Biochemist: The target is a Hyphomicrobiales signal recognition particle protein, possibly just one domain of it.

Target sequence: MADTNYDLAESLGNLIAAEEFCDLSYNQDAIASFIEQKVPADDLEFVNSLDTDILYASDQLSEMSGSRKTAFCTQIKRTAKHYGFSK

Starting nanobody: QVQLVESGGGSVQPGESLRLSCQASGRLSSLNAVAWYRQAPGKQRELVARITSLGRAIYGDSAWGRFTISRDNTRNTVYLQMTSLNVEDTAVYYCNGKLGPPVHIDEFDSYWGRGTQVTVSS

Here is the predicted structure of the unmutated complex.
């Protein structure tokens, strides 16, 4: 079994959680393609870790407001565009 | 280049506590994640604890329930609070930091400290 990339799971989880938080709409085919390229098909632990990271990030992001939210979502928009996730 | 300096290691008796510190030479807030690993002689290096930029902690099997990782951005330091230490915790403990460009989610540079020795013996 390949070692699970927990760093990718965390960063992708933050990005996915930010879709709703930042009022974005991601291209689902782009997300699927990214995962197919970066994550081995037999890495079942990645899926579990990613799901946990999405849930954790969603909870933590809900505490963010004002200028912090603006700065955060500005960077999220740049990242989403870089990977073709933003429509 | 990011340098990570561990401190707080030493010799203790079983049942005692130690707090390890990992201080970054650059901005700790720029690191995506910080982790503690350990390696005893003749054994594989193993994850002890990992803390993410949002503060999610992940613990290895040997650390669960006894160790706590925390991040203090104002002191530019990550801590590992170790309690109920036993002889099997004897190892060199390494700080590991991950740093990636702000836009990238799949590119990280990995930085390692030189380690700090923890010895638990009666």
């Amino acid at each position: 079994m390949a070692d699970t990339n927990y760093d990718l799971a965390e960063s992708l989880g933050n990005l996915i959680a930010a879709e709703e938080f930042c009022d974005l709409s991601y291209n689902q085919d782009a997300i699927a393609s990214f995962i197919e390229q970066k994550v081995p098909a037999d890495d079942l632990e990645f899926v579990n870790s990613l799901d946990t990271d999405i849930l954790y990030a969603s909870d933590q992001l809900s505490e963010m407001s004002g200028s912090r939210k603006t700065a955060f979502c500005t960077q999220i928009k740049r990242t989403a565009k870089h990977y073709g996730f933003s429509k | 280049q990011v340098q990570l300096v561990e401190s707080g290691g030493g010799s203790v008796q079983p049942g005692e506590s130690l707090r390890l510190s990992c201080q970054a030479s650059g901005r700790l807030s720029s690191l995506n994640a910080v982790a503690w690993y350990r390696q005893a002689p003749g054994k594989q290096r193993e994850l002890v604890a990992r803390i993410t930029s949002l503060g999610r902690a992940i613990y290895g099997d040997s650390a669960w329930g006894r160790f706590t990782i925390s991040r203090d951005n104002t002191r530019n330091t990550v801590y590992l609070q170790m309690t109920s230490l036993n002889v099997e915790d004897t190892a060199v403990y390494y700080c590991n930091g991950k740093l990636g460009p702000p836009v990238h989610i799949d590119e990280f540079d990995s930085y390692w400290g030189r380690g700090t020795q923890v010895t638990v013996s009666s």

Numbering each chain sequentially, how does this binder sit?

Structural biologist: It meets the target's helices with CDR2 and CDR3. Binder Arg50 and Lys98 form salt bridges with target Asp7, and binder Arg56 with target Asp53. Binder Ile105 nestles among target Ser11, Leu12, Phe34 and Tyr83. All structures and binding changes here are computed predictions, not measurements.

Biochemist: How do isoleucine in place of Leu54, proline in place of Lys98 and leucine in place of Phe108 affect the nanobody's bound state?

Structural biologist: It is predicted to be greatly destabilised. No reliable pose emerges, so the new contacts are unknown. Proline cannot keep lysine's salt bridge to target Asp7, but any of the edits could be responsible. The starting design remains the incumbent, our best so far.

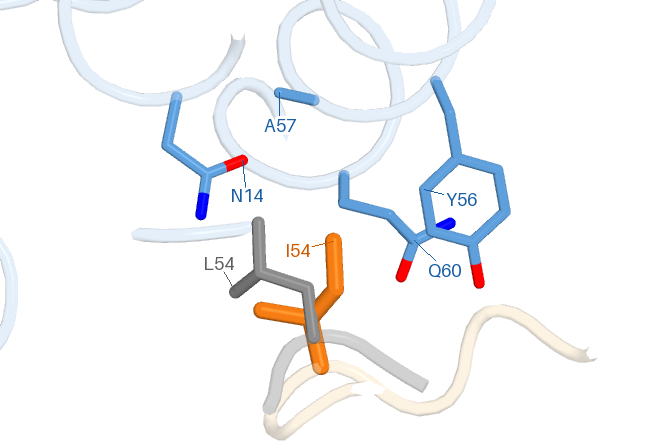
Isoleucine (orange) in place of binder Leu54 (gray), overlaid on the earlier pose, with target Asn14, Tyr56, Ala57 and Gln60 in blue. Dashes in these pictures mark polar contacts in a single prediction; only those that persist from model to model count as bonds in the text.

Biochemist: Are leucine in place of His104, leucine in place of Ile105 and valine in place of Phe108 bad news for binding?

Structural biologist: Yes, very bad news in the prediction, and the incumbent stays. The original CDR3 residues touch target His82, the patch around Leu12, and Asp7, respectively. The variant cannot be placed with confidence, so greasy replacements alone seem insufficient here.

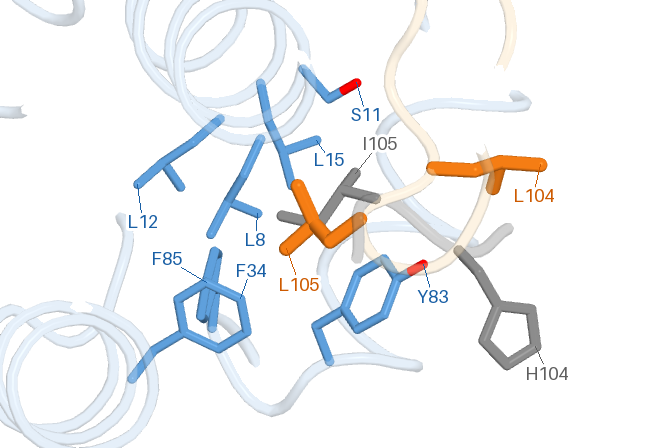
Leucines in place of binder His104 and Ile105, with target Leu12, Phe34 and Tyr83.

Biochemist: Does phenylalanine in place of Leu54 help or hurt?

Structural biologist: It helps predicted binding and is carried forward. This CDR2 leucine touches target Tyr56 and Ala57; the ring also reaches Asn14, Gln60 and Leu61. That broader coverage probably outweighs the loss of binder Ile105's backbone hydrogen bond to target Ser11.

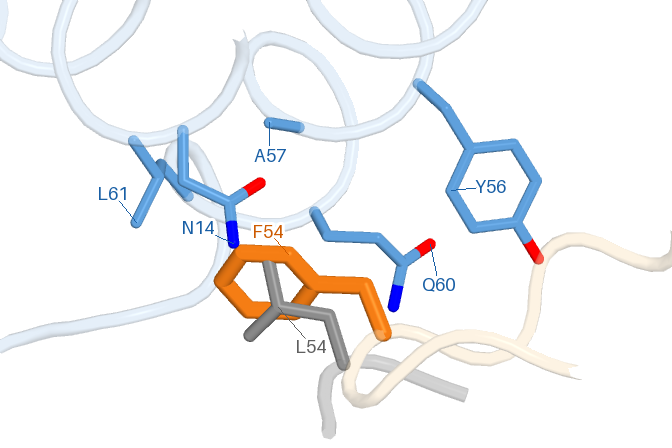
Phenylalanine in place of binder Leu54, with target Asn14, Tyr56, Ala57, Gln60 and Leu61.

Biochemist: What does tyrosine in place of Lys98 do to the bound state?

Structural biologist: The modelled complex is destabilised, so lysine stays. Tyrosine hydrogen-bonds to target Ser11 and the backbone of Asp7, but gives up the salt bridge. Charge pairing with that aspartate appears to be worth more than the neutral bonds.

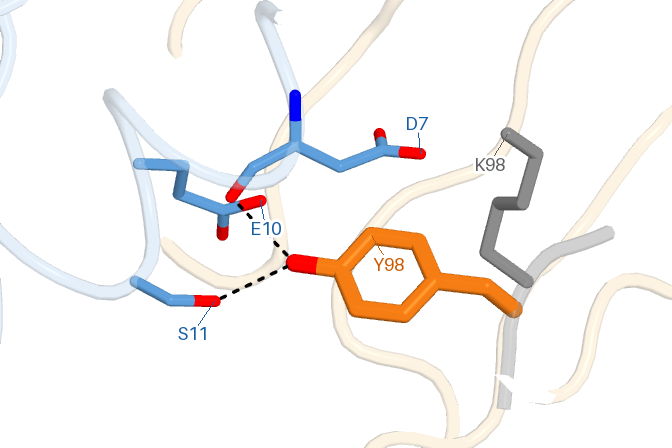
Tyrosine in place of binder Lys98, with target Asp7, Glu10 and Ser11.

Biochemist: Does binding suffer with isoleucine in place of Asn32, histidine in place of Gly100 and tyrosine in place of His104?

Structural biologist: No, it is predicted to improve, and this becomes the incumbent. In CDR1, isoleucine rests against target Asp7, whereas asparagine only grazes Glu10 and Ser11. The new histidine brushes target Ser11, and tyrosine keeps the contact with target His82. The backbones of binder Pro102 and Ile105 gain hydrogen bonds to target Thr79 and Ser11. CDR3 may be better seated, though no single edit can take the credit.

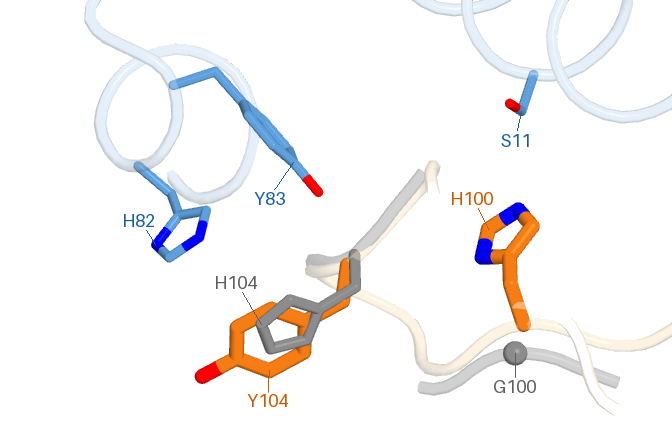
Tyrosine in place of binder His104 and histidine in place of Gly100, with target Ser11, His82 and Tyr83.

Biochemist: Do tyrosine in place of Ile32, alanine in place of Arg50 and asparagine in place of Phe108 help or hurt?

Structural biologist: They hurt predicted binding badly and are dropped. All three original residues touch target Asp7, and the arginine forms salt bridges with both it and target Glu10. Stripping that acidic patch of partners is a plausible cause, but there is no trustworthy pose to inspect.

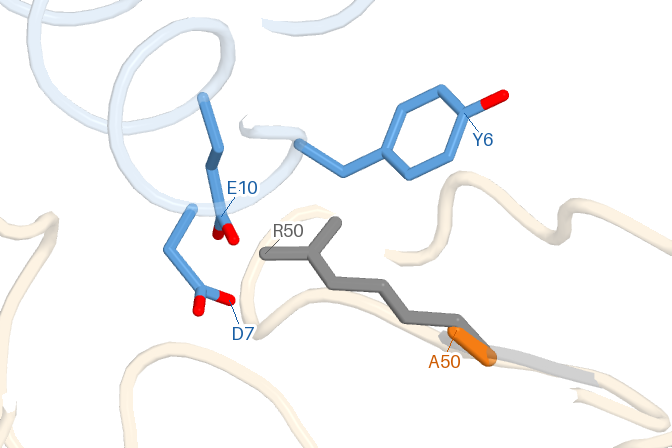
Alanine in place of binder Arg50, overlaid on the earlier pose, with target Tyr6, Asp7 and Glu10.

Biochemist: How does the complex respond to asparagine in place of Arg50 alone?

Structural biologist: It is predicted to be less stable, so arginine stays. Short, neutral asparagine hardly reaches target Asp7, losing both salt bridges and the hydrogen bond to target Tyr6's backbone. CDR3 also loses backbone hydrogen bonds. This position seems to need length and positive charge.

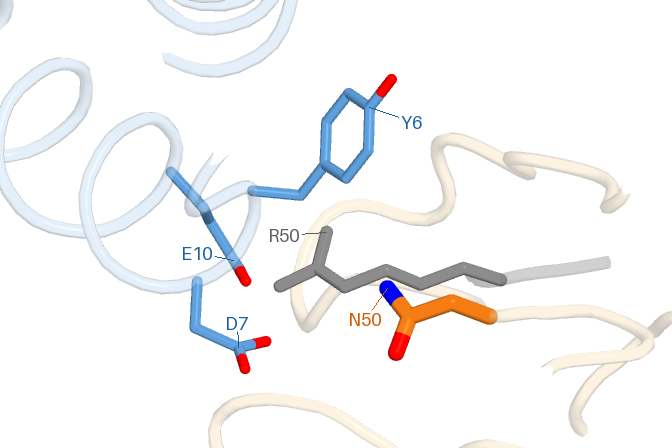
Asparagine in place of binder Arg50, with target Tyr6, Asp7 and Glu10.

Biochemist: Are arginine in place of Ile32, leucine in place of Ile58 and tyrosine in place of Asp106 bad news?

Structural biologist: Yes, computed binding is far worse, and the incumbent holds. The isoleucines touch target Asp7 and Tyr6, while the aspartate pairs with target Lys38 and hydrogen-bonds to target Tyr83. Removing its charge may matter, but with combined edits and no dependable pose, the cause stays open.

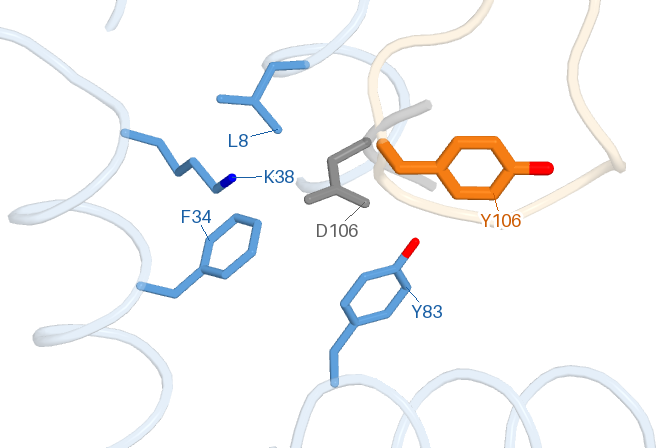
Tyrosine in place of binder Asp106, with target Phe34, Lys38 and Tyr83.

Biochemist: Isoleucine in place of Phe54 with phenylalanine in place of Ile58: help or harm?

Structural biologist: Substantial predicted harm, so neither is kept. Binder position 54 retains target Gln60 but loses Asn14, Ala57 and Leu61. Position 58 exchanges packing against target Tyr6 for a glancing touch on Asp53. Both CDR2 replacements appear to fit less snugly.

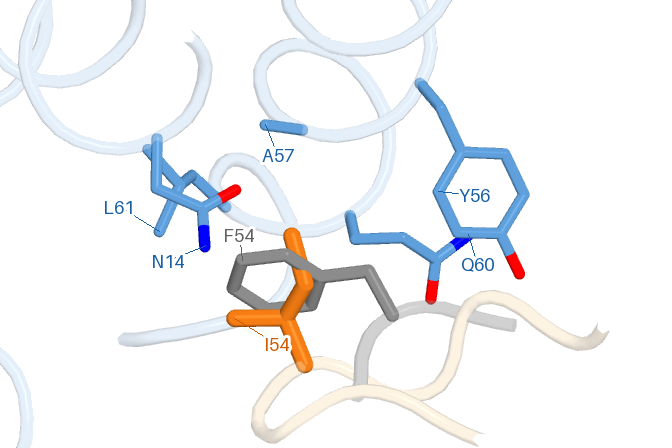
Isoleucine in place of binder Phe54, with target Asn14, Ala57, Gln60 and Leu61.

Biochemist: How would you characterise the bound state with arginine in place of Thr52 and histidine in place of Ser53?

Structural biologist: Strongly destabilised in the prediction; the incumbent stands. The new arginine gains a salt bridge to target Asp53, but histidine loses serine's side-chain hydrogen bond to target Glu10. Binder Arg56 also loses its hydrogen bonds to target Ser49. The larger residues may crowd an established polar network.

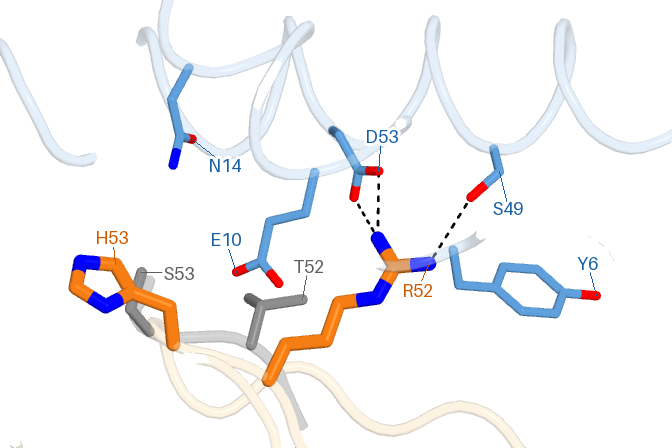
Arginine in place of binder Thr52 and histidine in place of Ser53, with target Glu10, Ser49 and Asp53.

Biochemist: Is isoleucine in place of Arg56 bad for binding?

Structural biologist: Yes, it is expected to be much weaker, so the edit is discarded. This CDR2 arginine pairs with target Asp53, hydrogen-bonds to Ser49 and lies against target Thr52 and Tyr56. Isoleucine's side chain offers no polar bonds, which probably explains why no convincing pose appears.

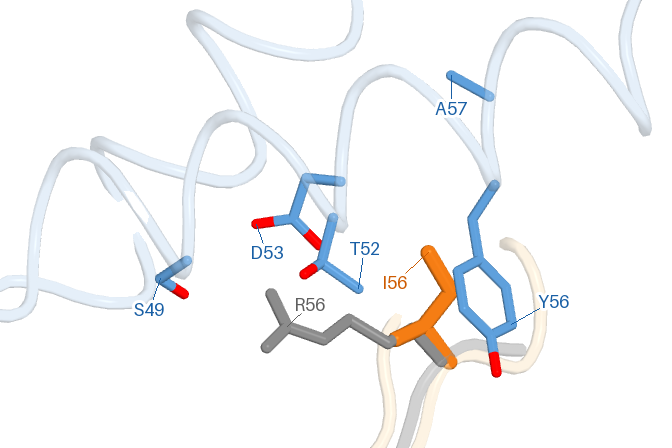
Isoleucine in place of binder Arg56, overlaid on the earlier pose, with target Ser49, Thr52, Asp53 and Tyr56.

Biochemist: Do arginine in place of Leu99 and glutamate in place of Val103 help or hurt?

Structural biologist: They help modelled binding, and both join the incumbent. Position 99 has no lasting target contact either way, and glutamate touches target His82 as valine does. Binder Ile32, Pro102 and Ile105 gain packing against target Glu10, Gln75 and Phe34, respectively. Glutamate might suit nearby target Arg78, but the edits' contributions cannot be separated.

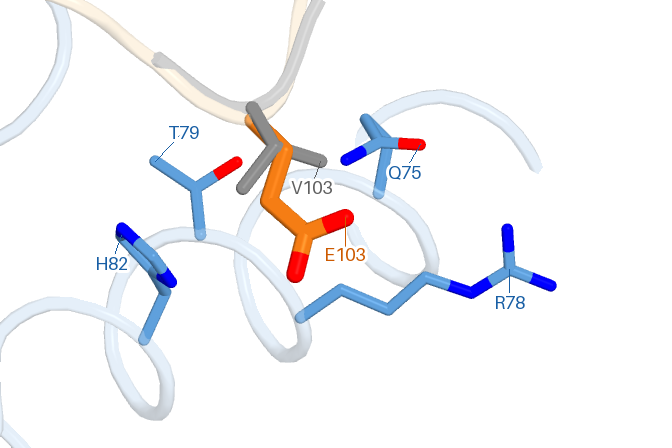
Glutamate in place of binder Val103, with target Gln75, Arg78 and His82.

Biochemist: What is the impact of phenylalanine in place of Ile105 and proline in place of Phe108?

Structural biologist: The computed complex is greatly destabilised, and neither is retained. The new ring touches more of the target, adding Leu8, Leu15 and Thr79, but proline abandons target Asp7, Leu8 and Ser11. That loss, or strain in CDR3 from either edit, may outweigh the added packing.

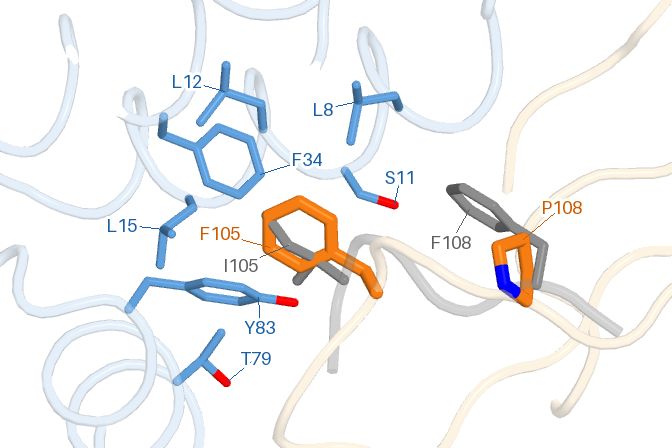
Phenylalanine in place of binder Ile105 and proline in place of Phe108, with target Leu8, Ser11, Leu15 and Tyr83.

Biochemist: Is leucine in place of Phe54 bad news in this background?

Structural biologist: Yes, predicted binding falls sharply, so phenylalanine stays. Leucine keeps target Tyr56 and Ala57 but misses Asn14 and Gln60, and binder Ser53 loses its hydrogen bonds to target Glu10. The ring may also steady its CDR2 neighbour.

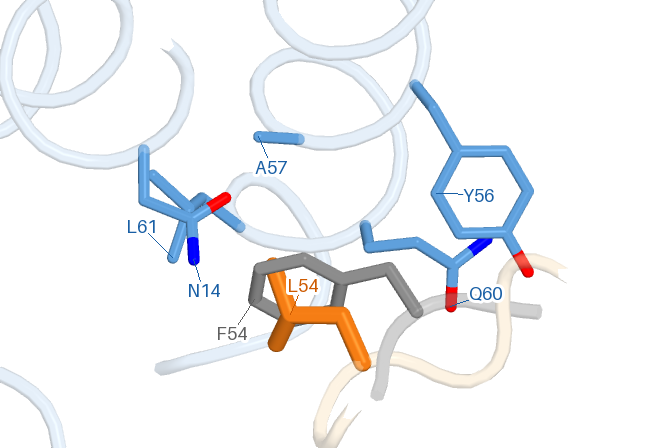
Leucine in place of binder Phe54, with target Asn14, Tyr56, Ala57 and Gln60.

Biochemist: Does valine in place of Pro102 help or hurt?

Structural biologist: It hurts in the prediction, leaving the incumbent unchanged. Valine preserves the packing against target Gln75 and the backbone hydrogen bond to Thr79, but binder Ile32 and Glu103 lose contact with target Glu10 and His82. Proline's rigidity may help hold CDR3 in shape.

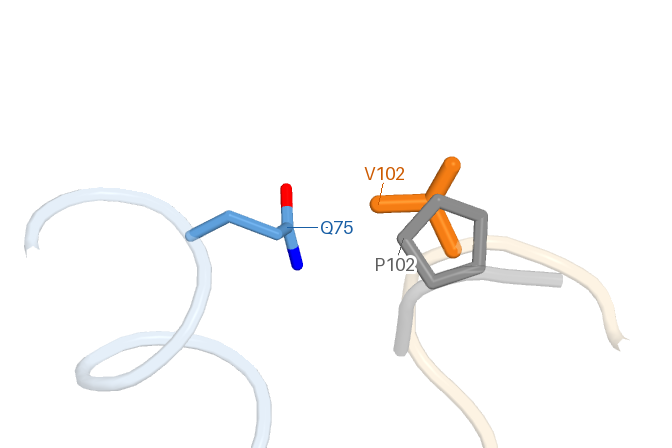
Valine in place of binder Pro102, with target Gln75.

Biochemist: How does aspartate in place of Glu107 affect the bound state?

Structural biologist: It is modelled as far less stable, so glutamate stays. Neither residue consistently touches the target. Binder Pro102 loses its hold on target Gln75 and Thr79, suggesting a shift in CDR3, although the contacts do not fully explain so large an effect.

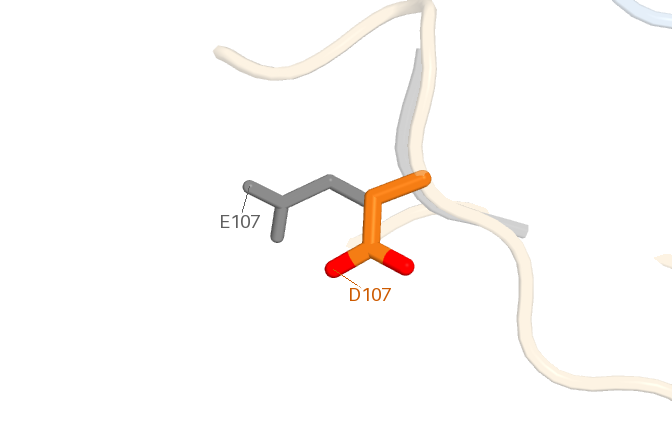
Aspartate in place of binder Glu107, with no target residue close enough to show.

Biochemist: Is aspartate in place of Pro101 bad news for binding?

Structural biologist: No, the prediction is good news, and the edit is kept. Neither residue at this CDR3 position makes a persistent target contact, so the contacts do not explain the gain.

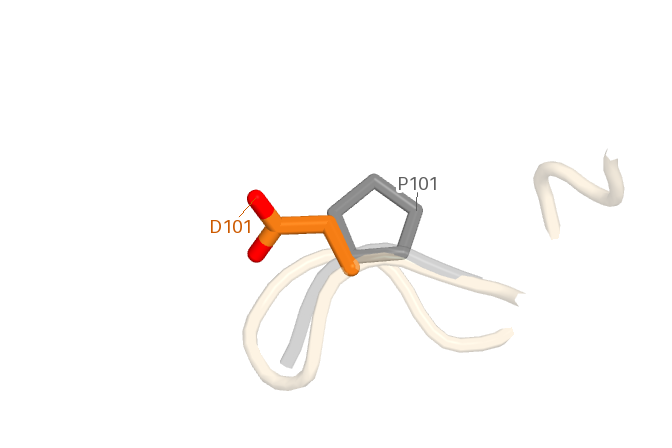
Aspartate in place of binder Pro101, with no target residue close enough to show.

Biochemist: Do alanine in place of Ile105 and tyrosine in place of Phe108 help or hurt?

Structural biologist: They hurt predicted binding severely, and the incumbent remains. Alanine probably underfills the patch formed by target Leu12, Leu15, Phe34 and Tyr83, while tyrosine adds a hydroxyl to a ring that lies against target Asp7, Leu8 and Ser11. The pose is too uncertain to apportion blame.

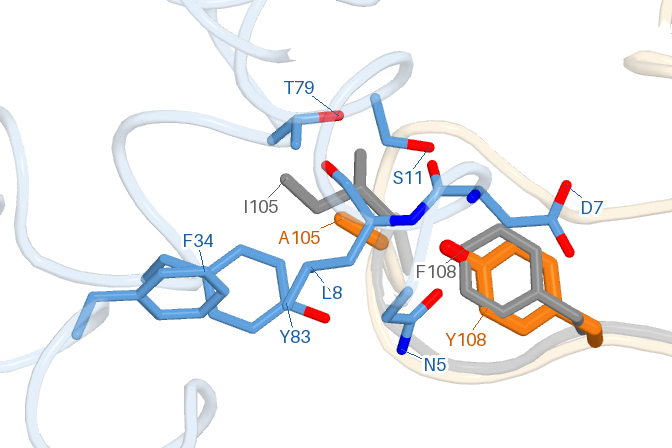
Alanine in place of binder Ile105 and tyrosine in place of Phe108, with target Asp7, Leu8, Phe34 and Tyr83.

Biochemist: Which design is best overall?

Structural biologist: The incumbent carrying Ile32, Phe54, Arg99, His100, Asp101, Glu103 and Tyr104. Its predicted binding is far better than the starting design's, and its confidently modelled interface includes a salt bridge from binder Glu103 to target Arg78.

Final sequence: QVQLVESGGGSVQPGESLRLSCQASGRLSSLIAVAWYRQAPGKQRELVARITSFGRAIYGDSAWGRFTISRDNTRNTVYLQMTSLNVEDTAVYYCNGKRHDPEYIDEFDSYWGRGTQVTVSS

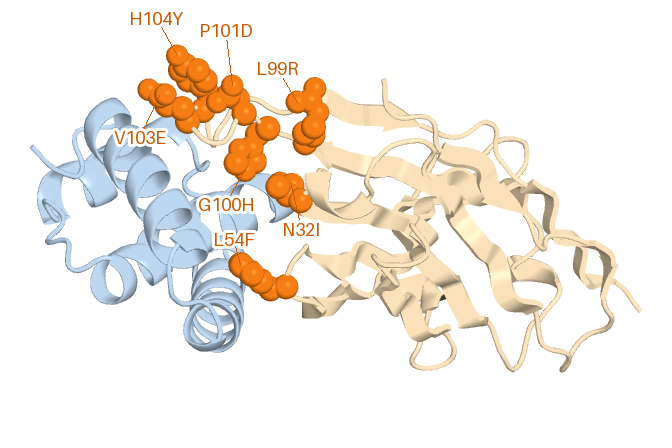
The final complex, with the target pale blue, the binder pale orange and side chains that differ from the start as orange spheres.

Biochemist: So what does this target want from a binder?

Structural biologist: The predictions favour long, positive side chains at binder positions 50, 56 and 98, facing target Asp7, Glu10 and Asp53. They prefer an aromatic ring at binder position 54, spanning target Asn14 and the helix around Ala57, and proline over valine at binder position 102. Single edits support each of these.

More tentatively, combined edits favour keeping the binder's small, polar Thr52 and Ser53 beside target Glu10, its Ile105 in the hydrophobic patch, its acidic Asp106 opposite target Lys38, and its Phe108 against target Leu8.

They argue against removing salt bridges, crowding CDR2's polar network or shrinking the hydrophobic anchors. Nor should residues without target contacts be assumed free to change: in the binder, the predictions favour aspartate at 101 but strongly prefer glutamate at 107.